Editing a minibinder against a Paenibacillus cache domain-containing protein

The target is a cache domain-containing protein from Paenibacillus, or possibly one domain of it: MKIDAYGRLFEQELLLNDMTYGLGVFFAKDAYEPGVTYRSQYVHRDGGQIRQTTEYDDPQYNYLTQPWYTEAVKRGKELNFKEPFYDTKMKVNMITISTGVSDTLNQVVSRFRV

The starting binder is: EVVAVIWARFPASERFLRAARRNGHSPDELAAAANTLDEEGFRRLIRKLAREAGDDDDSFEDALQIAQRFARFLSDQ

Here is the predicted structure of the unmutated complex.
């Protein structure tokens, strides 16, 4: 699935659920495309609007090292729930849930490598 | 192998956090409970806390299901 399609799916979800402030997908290094370290799509509320952003692809942010990412990788498909924190990019206090997306040998890996 | 992470975020209300503390859950203890309870047990806890805080417990529970649903959808793709 192309990254733009994830953005549209997430936007539809935020339109249907007003408690969801942000929803995104953040790929492991090289998992979306070989040679690409950071690839993500994040959809969030901003001033009554819903925005799509790739700001978290910034190497200075380095999402691969953020606790919400690394704990989700450790726990796989289990939910990872972190204490509330202030998000400096979104400028709000957040409760965070993250979870891993696993490849299956024949289907998920092929889609991500195309 | 984990190839991506779904990340879902929700505003933290002070009333919700206060309700959790009254029920013996600091923010850290709530996170620990989420990581040890089964899905149904965690949902019941969240609904109880939202109700005590006067929040709409259906909206918060629906947001938790969204993260799980998209993680499962992407894993199946």
């Amino acid at each position: 699935m192309k990254i733009d399609a994830y953005g549209r799916l997430f936007e539809q979800e935020l339109l249907l659920n007003d408690m969801t402030y942000g929803l995104g997908v953040f790929f492991a290094k090289d998992a979306y495309e070989p040679g690409v370290t950071y690839r993500s799509q994040y959809v969030h509320r901003d001033g009554g609007q819903i925005r799509q952003t790739t700001e978290y692809d910034d190497p200075q942010y380095n999402y691969l090292t953020q606790p919400w990412y690394t704990e989700a990788v450790k726990r796989g498909k289990e939910l990872n729930f972190k204490e509330p924190f202030y998000d400096t990019k979104m400028k709000v206090n957040m409760i965070t849930i993250s979870t891993g997306v696993s490849d299956t040998l024949n289907q998920v890996v092929s889609r991500f490598r195309v | 192998e984990v190839v991506a992470v779904i990340w879902a975020r929700f505003p933290a209300s002070e009333r919700f956090l206060r309700a959790a503390r009254r029920n013996g859950h600091s923010p850290d203890e709530l996170a620990a409970a989420a990581n040890t309870l089964d899905e149904e047990g965690f949902r019941r806890l969240i609904r109880k806390l939202a109700r005590e805080a006067g929040d709409d417990d259906d909206s918060f529970e629906d947001a938790l299901q969204i993260a799980q649903r998209f993680a499962r959808f992407l894993s199946d793709q």

All structures and effects on binding here are computed predictions, not measurements.

If W7->K + P11->I went into the starting binder, would the predicted complex be more or less stable? More stable. Both positions lie on the binder's strand. K7 keeps tryptophan's backbone hydrogen bond to target G24 and its contacts with F26, W68 and T96, but gives up Y42 and Y56. Unlike proline, I11 has a backbone NH, and it gains a backbone hydrogen bond with target M19. That may extend the strand pairing, though neither edit is tested alone. This variant becomes the parent, the best design so far, on which the next edits are made.

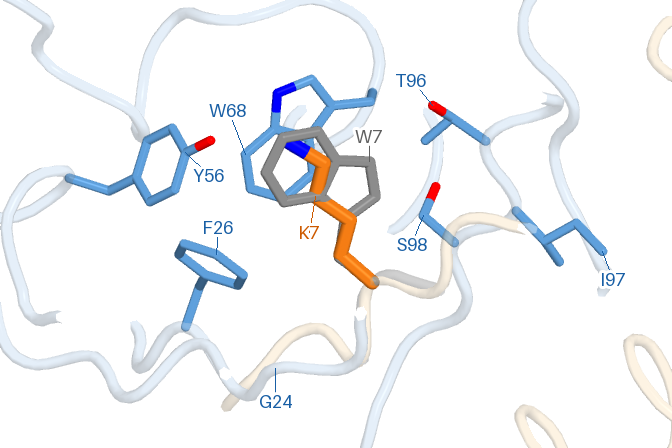
W7->K near target G24, F26, Y56, W68 and T96, with the old side chain gray, the new one orange and target residues blue. The close-ups each come from a single predicted structure, whose polar contacts are dashed; the text counts only contacts that most of the models share.

Say we engineered L64->V + S75->G into the parent. Is the prediction a gain, a loss or no real change in binding? A large gain. In the binder's last helix, V64 keeps target L79 and trades F81 for I97. G75 replaces serine's hydrogen bond to the target's S102 backbone with bonds to T104. Glycine's flexibility may help the helix end settle there, but the pair shares the credit. Both edits are kept.

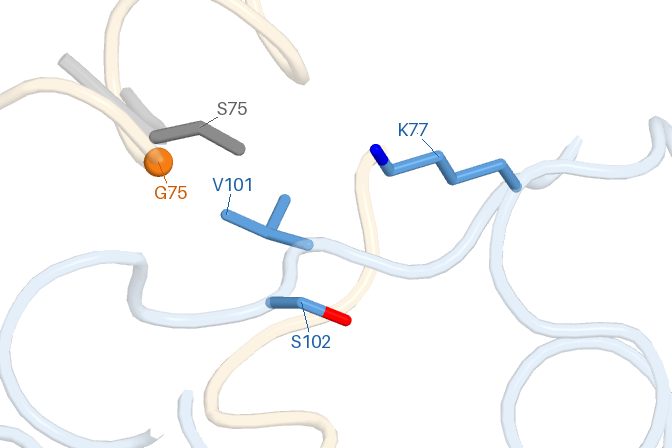
S75->G near target K77, V101 and S102.

Is the F70->T variant predicted to be a stronger or a weaker binder than the parent? A stronger one. From the last helix, phenylalanine touches target L9, F10, E13 and L23, whereas threonine reaches only F10. Fewer contacts do not explain an improvement, though the ring may have crowded this spot. T70 is carried forward.

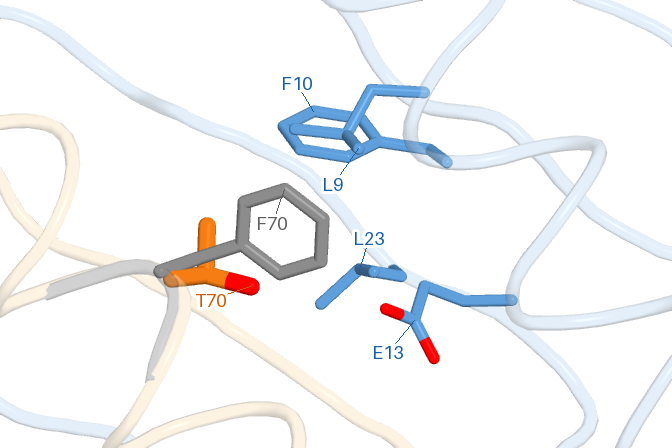
F70->T beside target L9, F10, E13 and L23.

What is the expected impact of V5->Y + Q77->V on binding strength? It decreases sharply. On the strand, V5 fits against target W68, Y69 and A72. Tyrosine loses W68 and spreads toward V73, T99 and G100, perhaps too large for the valine's niche. Binder position 77, at the chain's end, only grazes the target either way. The parent stays.

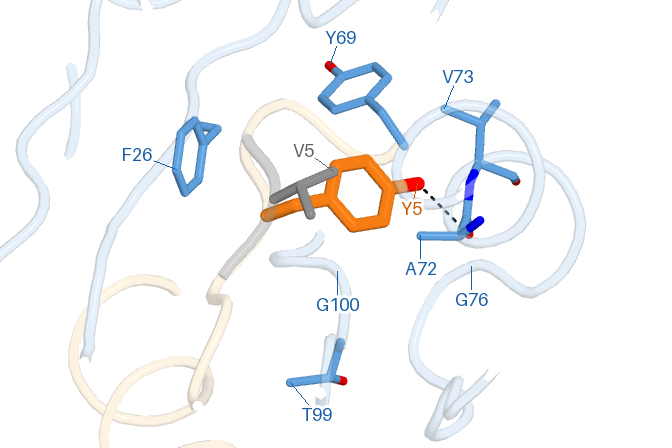
V5->Y among target F26, Y69, A72, V73, T99 and G100.

How does V2->F + R43->S + F73->M alter the modelled interaction? It is greatly diminished. F2, just before the strand, adds a contact with target A28. In the binder's third helix, serine loses arginine's hold on target L79 and F81, and in the last, M73 keeps target L9 but loses M1. The lost packing could outweigh the addition. None of these edits is kept.

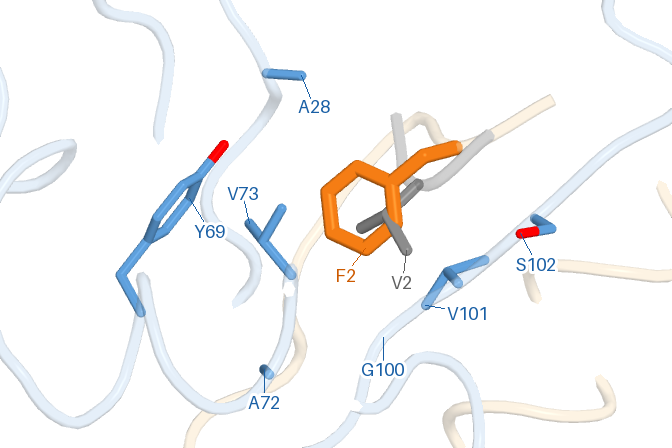
V2->F near target A28, V73 and G100.

If F10->Y went into the parent, would the predicted complex be more or less stable? Less stable. Both rings on the binder's strand touch target M19 and I95 and keep the backbone bond to I95, so these contacts do not explain the drop. The added hydroxyl may be unwelcome among nonpolar neighbors. The binder retains F10.

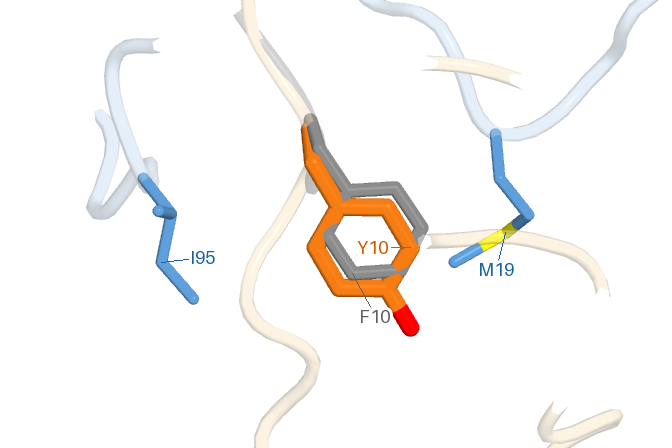
F10->Y beside target M19 and I95.

Say we introduced F10->S + Q68->L. Should we expect a gain, a loss or no real change in binding? A large loss. Serine keeps the backbone bond to target I95 but no longer covers M19 and I95. L68, in the last helix, touches target L79 just as glutamine does. Losing the nonpolar ring is the likelier cause, though it is not isolated. Both edits are dropped.

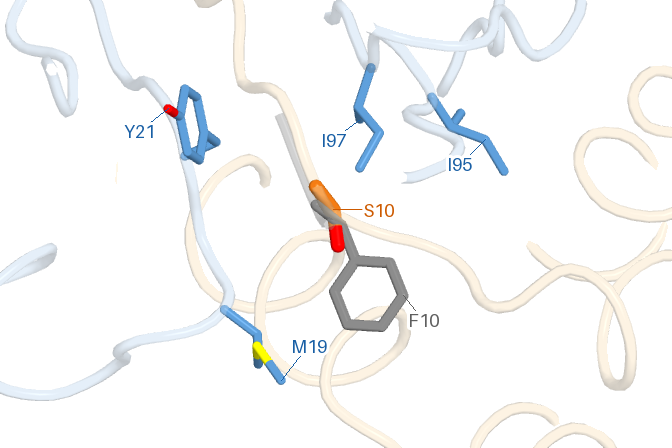
F10->S near target M19, Y21, I95 and I97.

Is the I6->F + A31->M variant modelled as a stronger or a weaker binder than the parent? A much weaker one. On the strand, F6 leaves isoleucine's partners, target V25 and V101, for F10, L23 and T99. In the second helix, M31 trades target F85 for E83 and P84. Either larger side chain could disturb a close fit. The parent is unchanged.

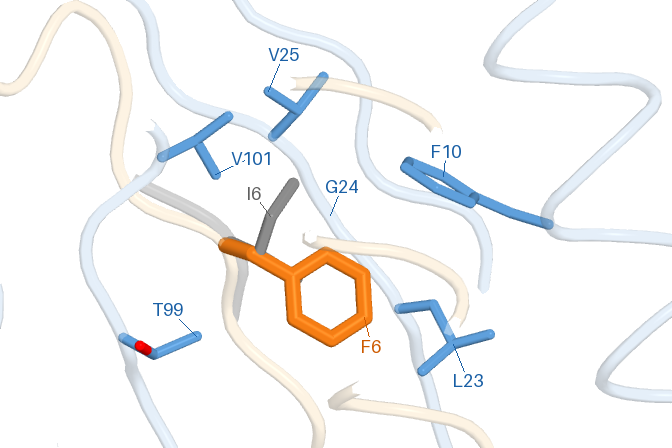
I6->F among target F10, L23, V25, T99 and V101.

What does A8->M + L30->N + F73->L do to predicted binding strength? It falls steeply. M8 reaches from the strand to target L23 and I97, but polar N30 in the second helix loses target F85, and L73 loses target M1 and L9. The binder also shifts on the target, and its R9 loses a salt bridge to target D87, so blame is hard to place. The variant is set aside.

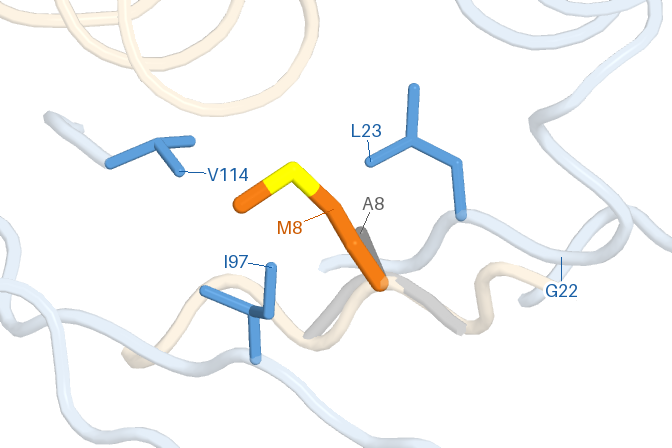
A8->M near target G22, L23 and I97.

How does L74->W change the computed interaction? It is strongly diminished. From the last helix, leucine nestles among target Y6, V25 and V101. Tryptophan adds a hydrogen bond to Y6 and touches target F10, but loses V101. Its rigid double ring is probably too bulky for this hydrophobic site. L74 stays.

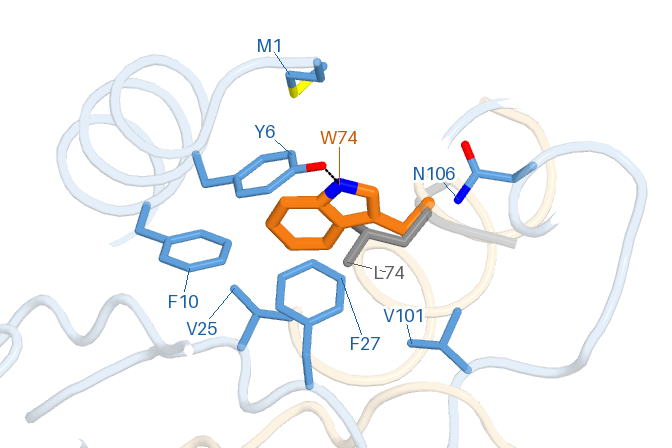
L74->W among target Y6, F10, V25 and V101.

With R9->Q in the binder, would the modelled complex be more or less stable? Less stable. Glutamine preserves the strand's backbone bonds to target Y21 and G22 and makes hydrogen bonds to Y42, D87 and T96. Being neutral, it cannot form arginine's salt bridge with D87, which suggests that the charge matters. R9 is retained.

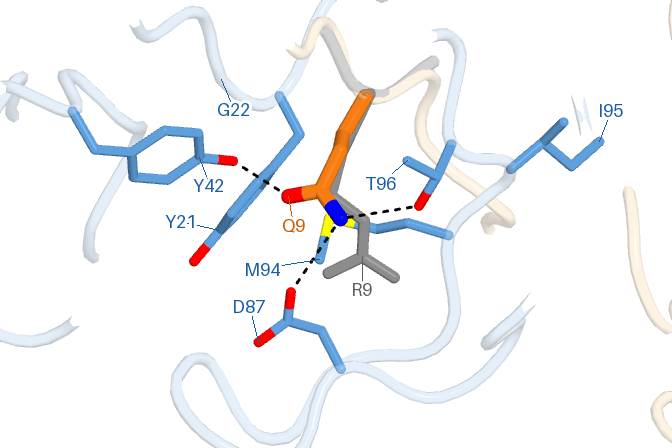
R9->Q near target Y21, G22, Y42, D87 and T96.

Suppose we made E1->D + K7->A. Is a gain, a loss or no real change in binding predicted? A large loss. At the binder's tip, D1 gains a hydrogen bond from its backbone to target S102. A7 still touches target F26 and W68 but loses T96, and binder F10 and I11 lose interactions with target M19. Lysine's long chain may help seat the strand, though the edits are not separated. Neither is adopted.

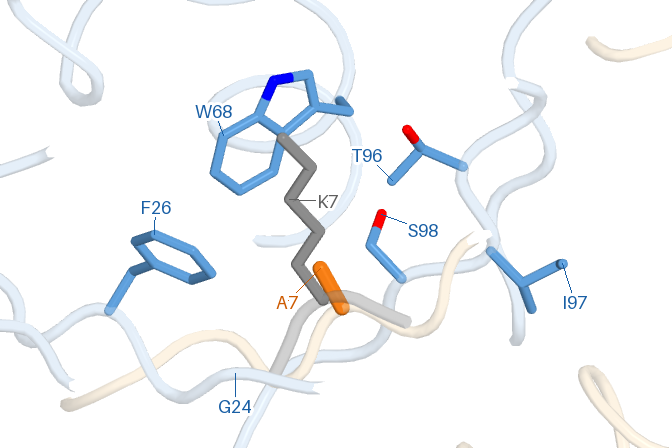
K7->A near target G24, F26, W68 and T96.

Should R9->L + F10->Y + A67->Q give a stronger or a weaker predicted binder than the parent? A far weaker one. The variant cannot be placed reliably on the target, so its contacts are unknown. It removes the charge that pairs with target D87, repeats the tyrosine that fared poorly alone, and enlarges a last-helix residue lying close to target I97 and T99. All three may contribute, and the parent stands.

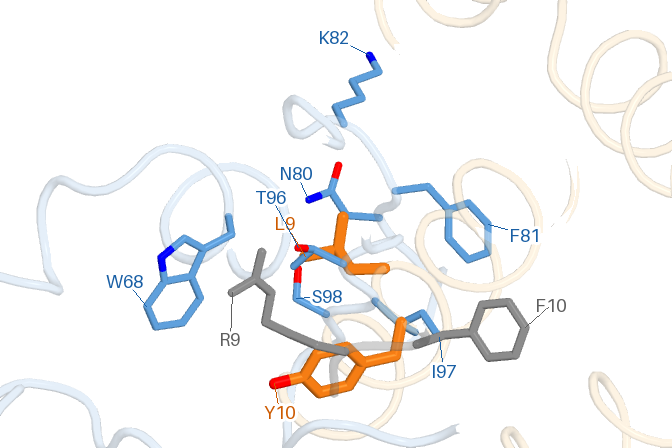
R9->L + F10->Y laid onto the parent's pose, with target W68, F81, K82, T96 and I97.

What is the predicted impact of V2->T + I6->V + A8->V on binding strength? It increases. T2 keeps target V73 and loses G100. V6 gives up side-chain contact with target V25 and V101, while V8 gains contact with I97, and both keep their backbone bonds. All three new residues are beta-branched, a shape that suits extended chain and may steady the strand. Together they enter the parent.

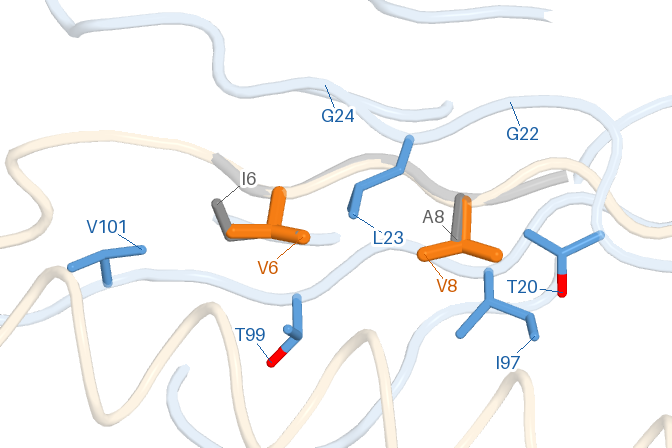
I6->V + A8->V along target L23, G24, I97, T99 and V101.

How does L30->F + V64->Y + R69->K alter the predicted interaction? It is greatly diminished. F30 moves from target F85 to P84. Y64 presses against target L79 and F81, which valine only brushes, and K69 preserves arginine's salt bridge with target E13. The strand loses contacts with target I97, D87 and M19, hinting that the larger rings push it out of place. These edits are discarded.

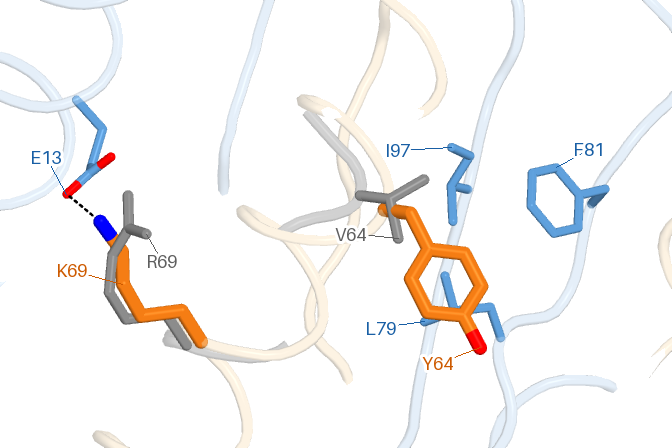
V64->Y + R69->K near target E13, L79, F81 and I97.

If R9->P + R47->K + R72->D went into the parent, would the computed complex be more or less stable? Less stable. Proline, with no backbone NH or charge, loses the backbone bonds to target Y21 and G22 and the salt bridge to D87. Binder K7 picks up D87 and D72 pairs with target K77, perhaps softening the loss. Position 47, in the third helix, stays clear of the target. The parent is kept.

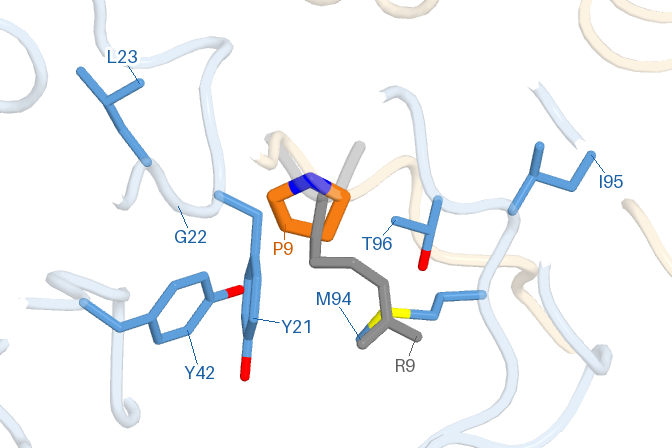
R9->P near target Y21, G22, Y42 and M94.

The best design overall carries V2->T + I6->V + W7->K + A8->V + P11->I + L64->V + F70->T + S75->G. It is predicted to bind far better than the start, with a confidently modelled interface: ETVAVVKVRFIASERFLRAARRNGHSPDELAAAANTLDEEGFRRLIRKLAREAGDDDDSFEDAVQIAQRTARFLGDQ

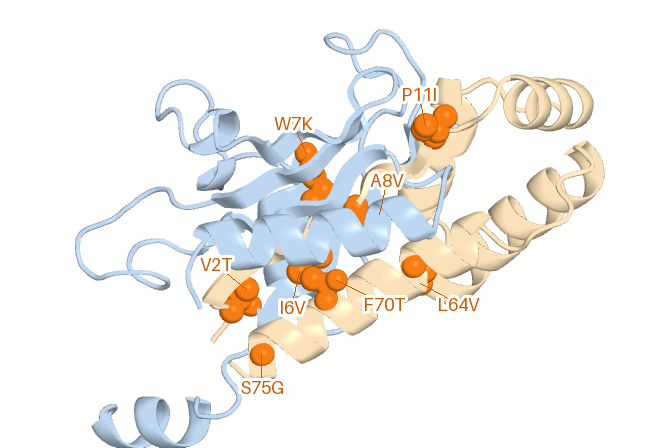
The final complex, with the target pale blue, the binder pale orange and side chains that differ from the start as orange spheres.

The predictions favor a binder whose residues 3 to 12 pair through their backbone with two target segments, M19 to A28 and N93 to V101. Along this stretch they favor compact valines at 5, 6 and 8, lysine at 7 against target F26, W68 and T96, and isoleucine at 11, although these choices come only from combined edits. Single edits support arginine at 9, opposite target D87, and phenylalanine at 10, against target M19 and I95.

In the binder's helices, single edits favor a small threonine at 70 and leucine at 74, the latter facing target Y6, V25 and V101. The best design also keeps L30 against target F85, R43 against target L79 and F81, and F73 against target M1 and L9, with valine at 64 and glycine at 75. The predictions argue against proline within the strand, loss of the charge at 9, a hydroxyl at 10 and tryptophan at 74, and less directly against aromatic rings at 5, 6 and 64. On this target, extra contacts from a bulkier side chain often come with weaker predicted binding.